Designing a minibinder against MutT

The target is the 8-oxo-dGTP pyrophosphatase MutT, a NUDIX family enzyme from Pseudomonadota.

Target sequence: MLPNKACVVLLDDARRLLLFRHPRGDVQLVKGTIEADEAPDHAALRELKEESGITPARVLRDLGCWNAGHRDQVWSFHLCATDLALPEQWSHQTEDDNGHVFAFFWAPLDDLPFDECHPLFRRALSYVLEALDKPAP

Starting binder sequence: NSSMSPEEKEAERAEITEELLKANGLSPSAVSEEAVEKVASWAAQSAEEDEGATAEEELEDFREFFQELLDSIKAQ

Predicted starting complex, target first:
Amino acid sequence: MLPNKACVVLLDDARRLLLFRHPRGDVQLVKGTIEADEAPDHAALRELKEESGITPARVLRDLGCWNAGHRDQVWSFHLCATDLALPEQWSHQTEDDNGHVFAFFWAPLDDLPFDECHPLFRRALSYVLEALDKPAP
Amino acid sequence: NSSMSPEEKEAERAEITEELLKANGLSPSAVSEEAVEKVASWAAQSAEEDEGATAEEELEDFREFFQELLDSIKAQ
């Protein structure tokens, strides 16, 4: 199954997950379309920079591909890391979408805000929890 | 690729909402107008992210997301 979306799973040292709140109020993972001839892990890092401003970062592990069951989307998930000291919260203005401001925060893996997530991201977070519990092949 | 006015999309969402509530044995009061609008906003956002999404595809997303909301209500 070939992915067309790349998602970032960024954990801090306390195993908290990076999430953001969209201006409409719903919670999401960093995700974006994989461009033509772009490797999925490259897309994950590019989207992380574009949406959150985080750079440099690296991919530690491929967490697999997931059929979202929505518009033929297949999401690839990438466990990422950065050595940057990041705040507990911050806002980042994107270049697209008329300058949307995304509000970033950290959520413990055992207290994820499922009720605040867009439905696709709610399902994606369930996949991520399962993938993180499995050993690397 | 068919085009649909905002009023036509709203009418179709109202029909889908009524249909799904009945199919799930729920009264119209089981969901608020705010919840319906939130699901509509989720479908519109997904359509904007997917270049070339049609109005019919957006309405299918609305149906999918609204049914998921109803399943959640029924599981409580």

All structures and effects described here come from computation, and none was measured by experiment.

1. What does E49W, in a binder loop, do to the starting design? Prediction: A large gain, and the variant becomes the current lead. E49 forms a salt bridge with target K31, whereas tryptophan packs against target Q28, H118, L120 and F121. Binder Q45 also gains contacts with target D26 and H118, while binder S46 loses its hydrogen bond to target H118 and binder D61 and E64 lose contact with target H70. Covering a partly hydrophobic patch with a broad ring probably outweighs these losses.

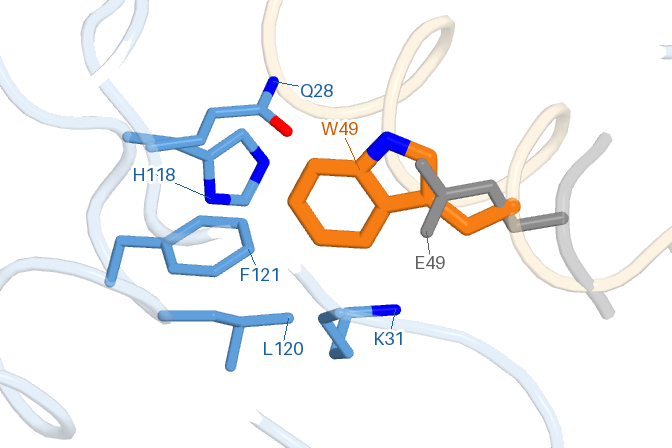
E49W beside target Q28, K31, H118, L120 and F121, with the old side chain gray, the new one orange and target residues blue. These views use one predicted model apiece and draw its polar contacts as dashes; only those that persist from model to model count as bonds in the text.

2. How does E48M, in the binder's second helix, fare? Prediction: It comes out behind the current lead, so E48 stays. Glutamate pairs with the positive charge of target R24, while neutral methionine only grazes that arginine. Binder E68 also loses its salt bridge to target R122. The methionine seems to offer too little packing to replace the charge pairing.

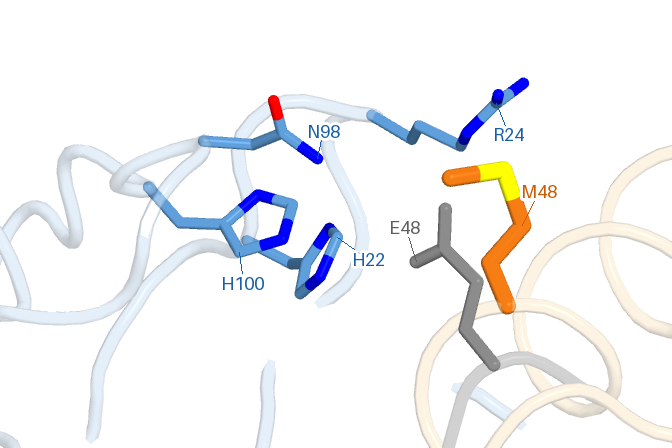
E48M with target H22, R24, N98 and H100.

3. What follows from reversing a charge in the binder's third helix with E58R? Prediction: Essentially no change, and the edit is not kept. Both side chains make only marginal contact with target R71, which may be why the charge matters little. Binder E68 gains packing against target R123 without evident benefit.

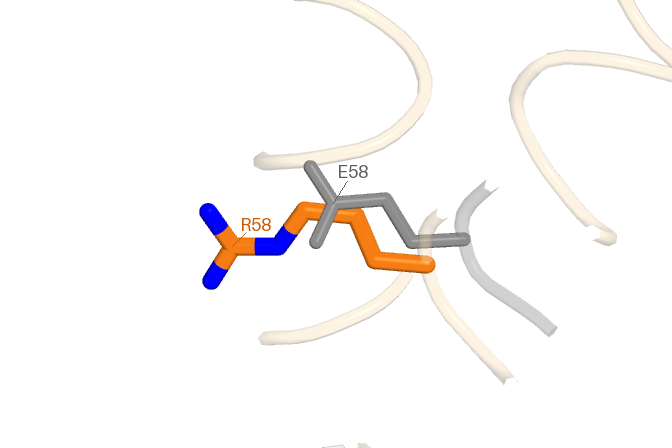
E58R, with no target residue close enough to draw.

4. What happens when the binder loop takes the edit W49P? Prediction: The variant is far less likely to bind, by the model, and is dropped. It cannot be placed reliably on the target, so its contacts are unknown. Proline restricts the backbone and is probably too small to cover target Q28, H118, L120 and F121 as tryptophan does.

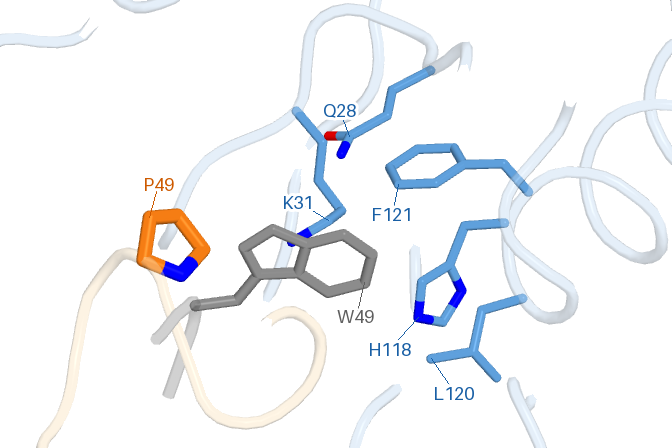
W49P laid onto the earlier design's pose, with target Q28, K31, H118, L120 and F121.

5. How does F65L, in the binder's third helix, compare? Prediction: It is expected to bind more tightly and joins E49W in the current lead. Phenylalanine rests against target H118, P119 and L120, and leucine keeps the H118 and P119 contacts. Binder D50 exchanges packing on target R71 for salt bridges with target K5 and K31, while binder Q45 loses its hydrogen bond to target D26 and its packing on H118. The smaller side chain may let the binder settle where D50 can reach the lysines.

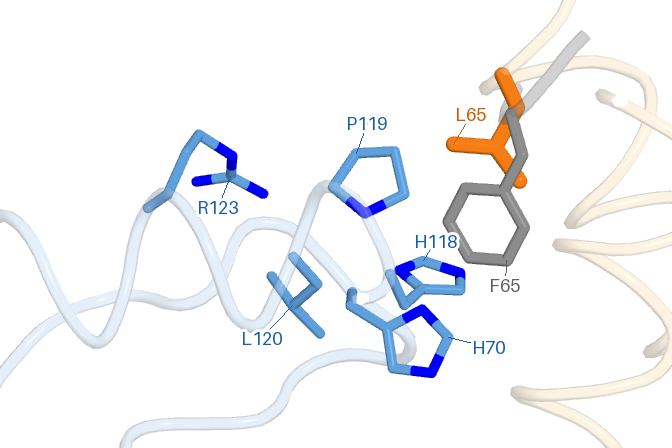
F65L with target H70, H118, P119, L120 and R123.

6. What does an aromatic ring do in the binder's second helix, as Q45F? Prediction: A large loss, so Q45 remains. Glutamine lies against target D26, and phenylalanine contacts both D26 and R24. Binder W42 adds packing on target D26 and C117, but binder D50 switches its salt bridge from target K31 to R71. Despite the extra packing, a nonpolar ring may be a poor neighbour for the charged aspartate.

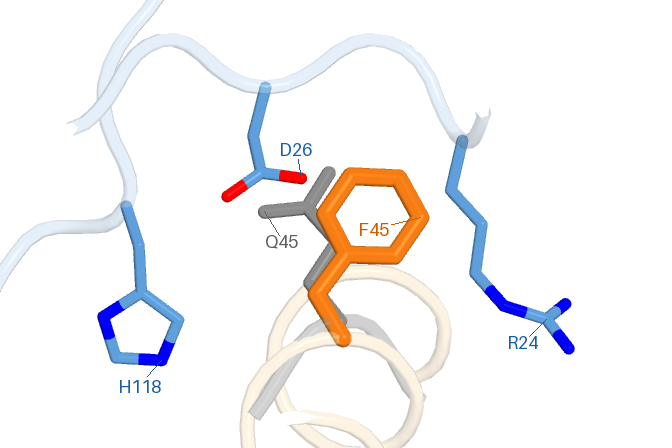
Q45F with target R24, D26 and H118.

7. What is the effect of E57T, in the binder's third helix? Prediction: It falls far behind the current lead and is set aside. Either residue only brushes target R71, so the direct contacts do not explain the result. Binder D50 again trades target K31 for R71. Threonine, being branched near the backbone, suits helices less well than glutamate and might disturb the interface indirectly.

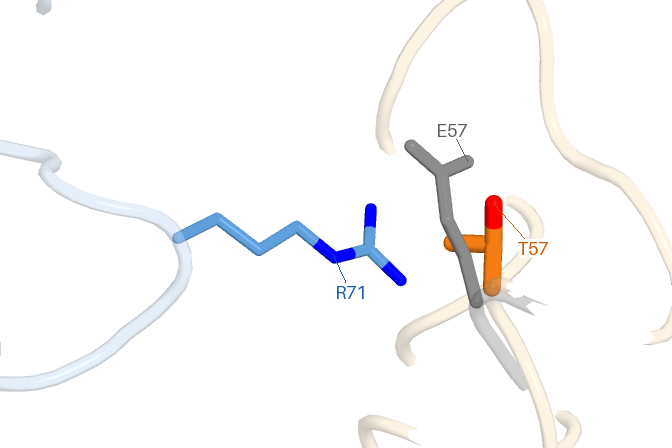
E57T with target R71.

8. How does the design respond to S46L, in the binder's second helix? Prediction: The variant is modelled to bind much more weakly and is not carried forward. Serine scarcely meets target H70, R71 and H118, whereas leucine packs against H70 and H118. Among other shifts, binder D50 gains a hydrogen bond to target H70 but loses its salt bridges to K5 and K31. The added bulk plausibly pushes the neighbouring loop out of position.

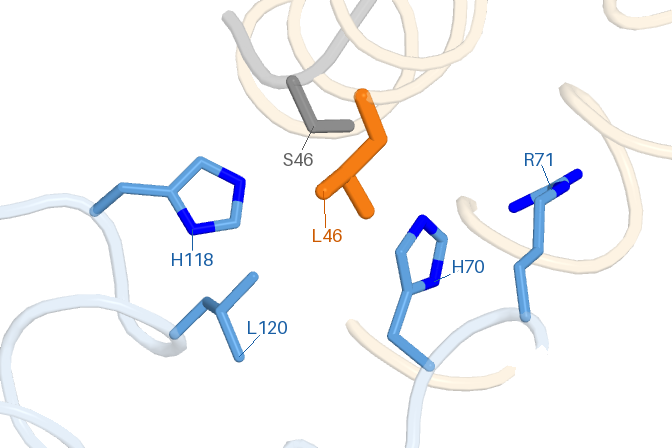
S46L with target H70, R71, H118 and L120.

9. What if an acid in the binder's third helix becomes an amide, with D61Q? Prediction: Binding is much less likely, by the model, and D61 is retained. Aspartate forms a salt bridge with target R71, while the variant yields no dependable bound arrangement. Glutamine is longer and uncharged, so the result suggests that this charge pair helps anchor the helix.

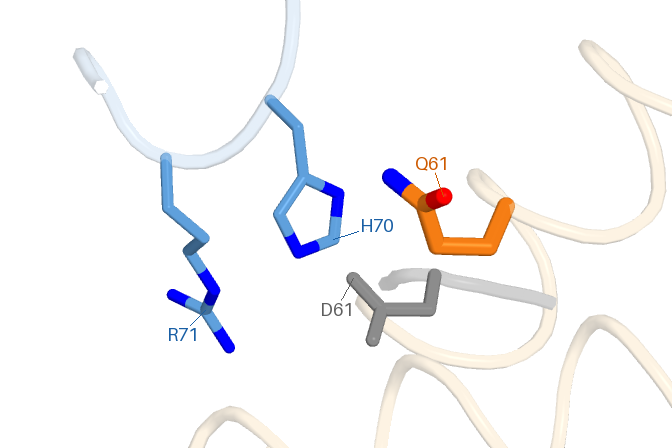
D61Q with target H70 and R71.

10. What comes of exchanging aromatics in the binder's second helix with W42Y? Prediction: It comes out about level, and the current lead keeps W42. Tyrosine preserves the backbone hydrogen bond to target H118 and the packing on H118 and P119. It adds a hydrogen bond to target R122, and binder E48 gains packing on target H22, with no net advantage. Either ring appears adequate here.

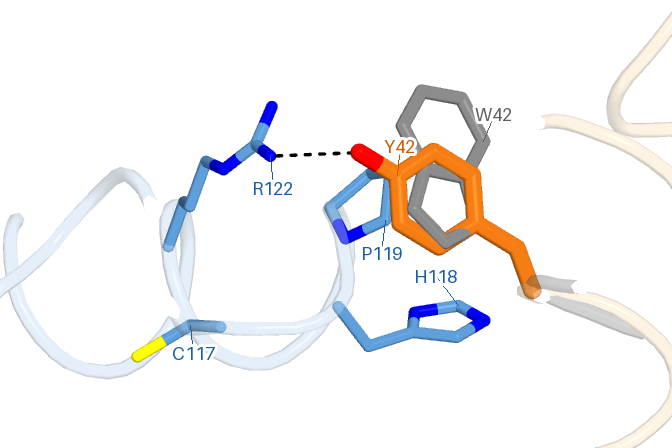
W42Y with target C117, H118, P119 and R122.

11. How does a small polar side chain in the binder loop, W49N, perform? Prediction: A large loss, and the edit is discarded. In the current lead, W49 hydrogen bonds to target D26 and lies against H118, L120 and F121. With asparagine, no trustworthy complex emerges. An amide can donate a hydrogen bond too, so the missing ingredient is probably the reach and nonpolar surface of the ring.

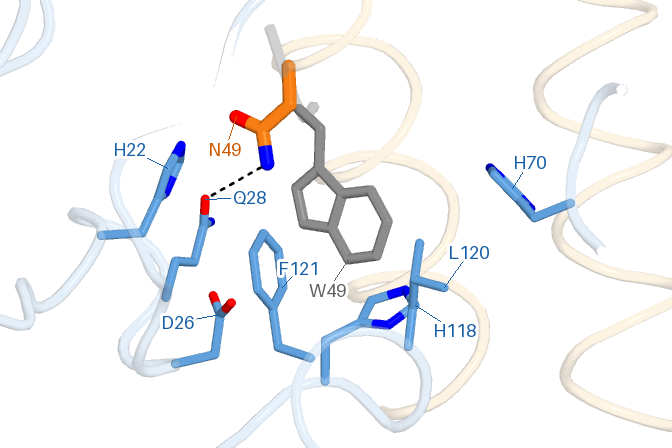
W49N with target H22, D26, Q28, H70, H118, L120 and F121.

12. What does adding a methyl group with S41T do in the binder's second helix? Prediction: The variant comes out ahead and becomes the current lead, carrying S41T alongside E49W and F65L. Neither serine nor threonine holds a lasting contact with the target here, so the contacts leave the gain unexplained. A subtle effect on the binder's own shape is possible.

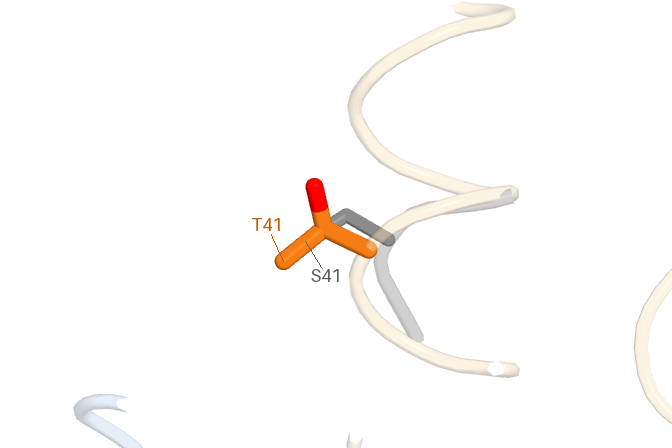
S41T, with no target residue near enough to show.

13. Where does L69V, in the binder's third helix, leave the design? Prediction: About where it was, so L69 stays. Neither side chain engages the target consistently, and the position seems to tolerate this smaller hydrophobic residue.

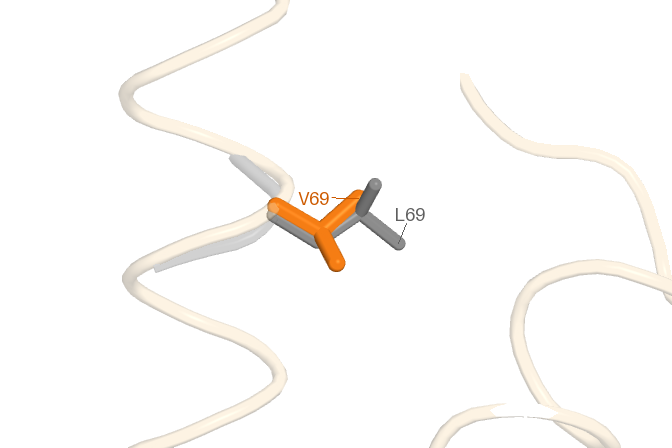
L69V, with no target residue within drawing range.

14. What about a branched aliphatic residue in the binder's second helix, Q45I? Prediction: It is expected to bind far more weakly and is not adopted. Isoleucine packs against target D26, as glutamine does, and binder W42 gains contact with target C117. Binder D50, however, loses packing on target K5 and moves its salt bridge from K31 to R71. Together with Q45F, this suggests that a nonpolar side chain is ill suited beside target D26.

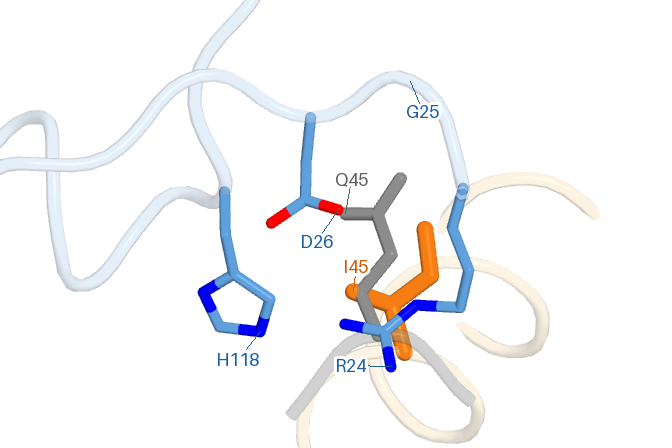
Q45I with target R24, G25, D26 and H118.

15. How does S46L behave now that the same binder helix carries T41? Prediction: It again comes out far behind, and S46 stays. In the current lead, S46 makes a backbone hydrogen bond with target R71, which leucine replaces with packing on H70 and H118. Binder D50 leaves target K5 and K31 for H70 and R71. The repeated loss of the lysine contacts supports the idea that bulk here displaces the loop.

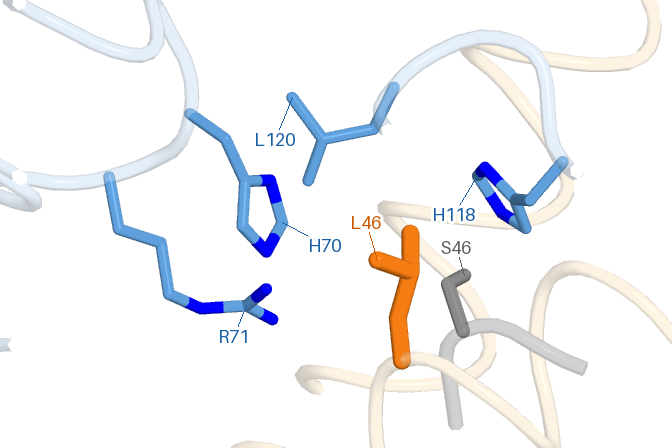
S46L beside target H70, R71, H118 and L120.

16. What happens when W49E returns the binder loop to its starting residue? Prediction: A large loss, leaving the current lead unchanged. Without tryptophan's hydrogen bond to target D26 and its packing on H118, L120 and F121, the model finds no convincing placement. The other retained edits apparently cannot make up for the missing ring.

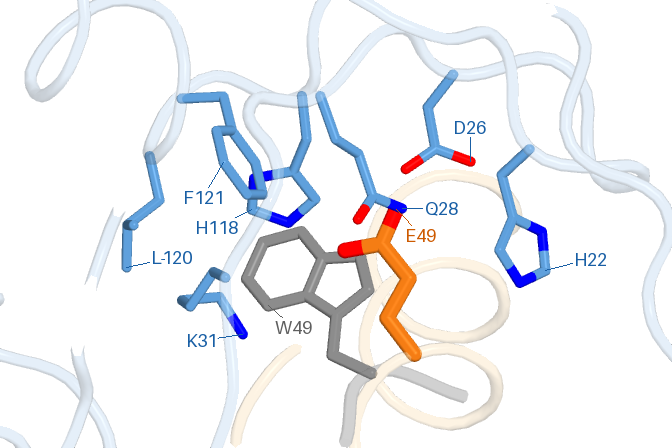
W49E laid onto the earlier design's pose, with target H22, D26, Q28, K31, H118, L120 and F121.

The best design overall is variant 12, which combines S41T, E49W and F65L. It is predicted to bind much more tightly than the starting design, and its interface is modelled with confidence.

Final binder sequence: NSSMSPEEKEAERAEITEELLKANGLSPSAVSEEAVEKVATWAAQSAEWDEGATAEEELEDFRELFQELLDSIKAQ

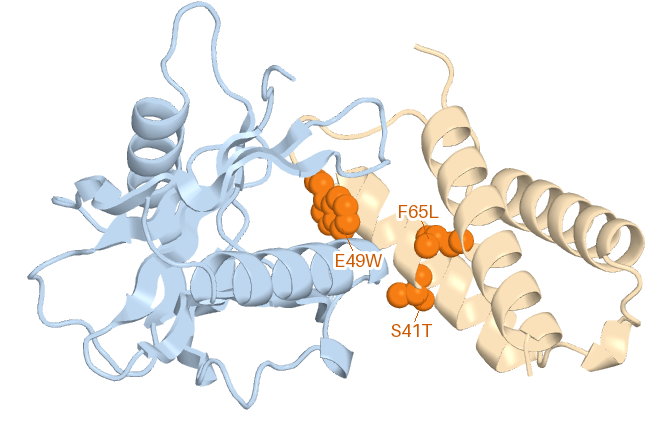
The whole final complex, with the target pale blue, the binder pale orange and side chains that differ from the start as orange spheres.

What does this target want from a binder? Above all, the predictions favor tryptophan at binder position 49, covering target H118, L120 and F121 and hydrogen bonding to D26. Against target H118 and P119, they favor leucine over phenylalanine at binder position 65 and accept either tryptophan or tyrosine at 42. Threonine is preferred to serine at binder position 41, for reasons the contacts do not reveal.

Around this core, the predictions favor acids facing the target's basic residues: binder E48 with target R24, binder D61 with target R71, and binder D50 with target K5 and K31. D50 itself is never edited, so its importance is inferred from the large predicted losses that accompany its departure from K31.

The binder edits to avoid, by the model, are proline, asparagine or glutamate at 49, neutral replacements at 48 or 61, bulky nonpolar residues in place of Q45 or the small S46, and threonine at 57. Extra packing alone is not enough, since several variants add it while disturbing salt bridges and still come out far behind in the prediction.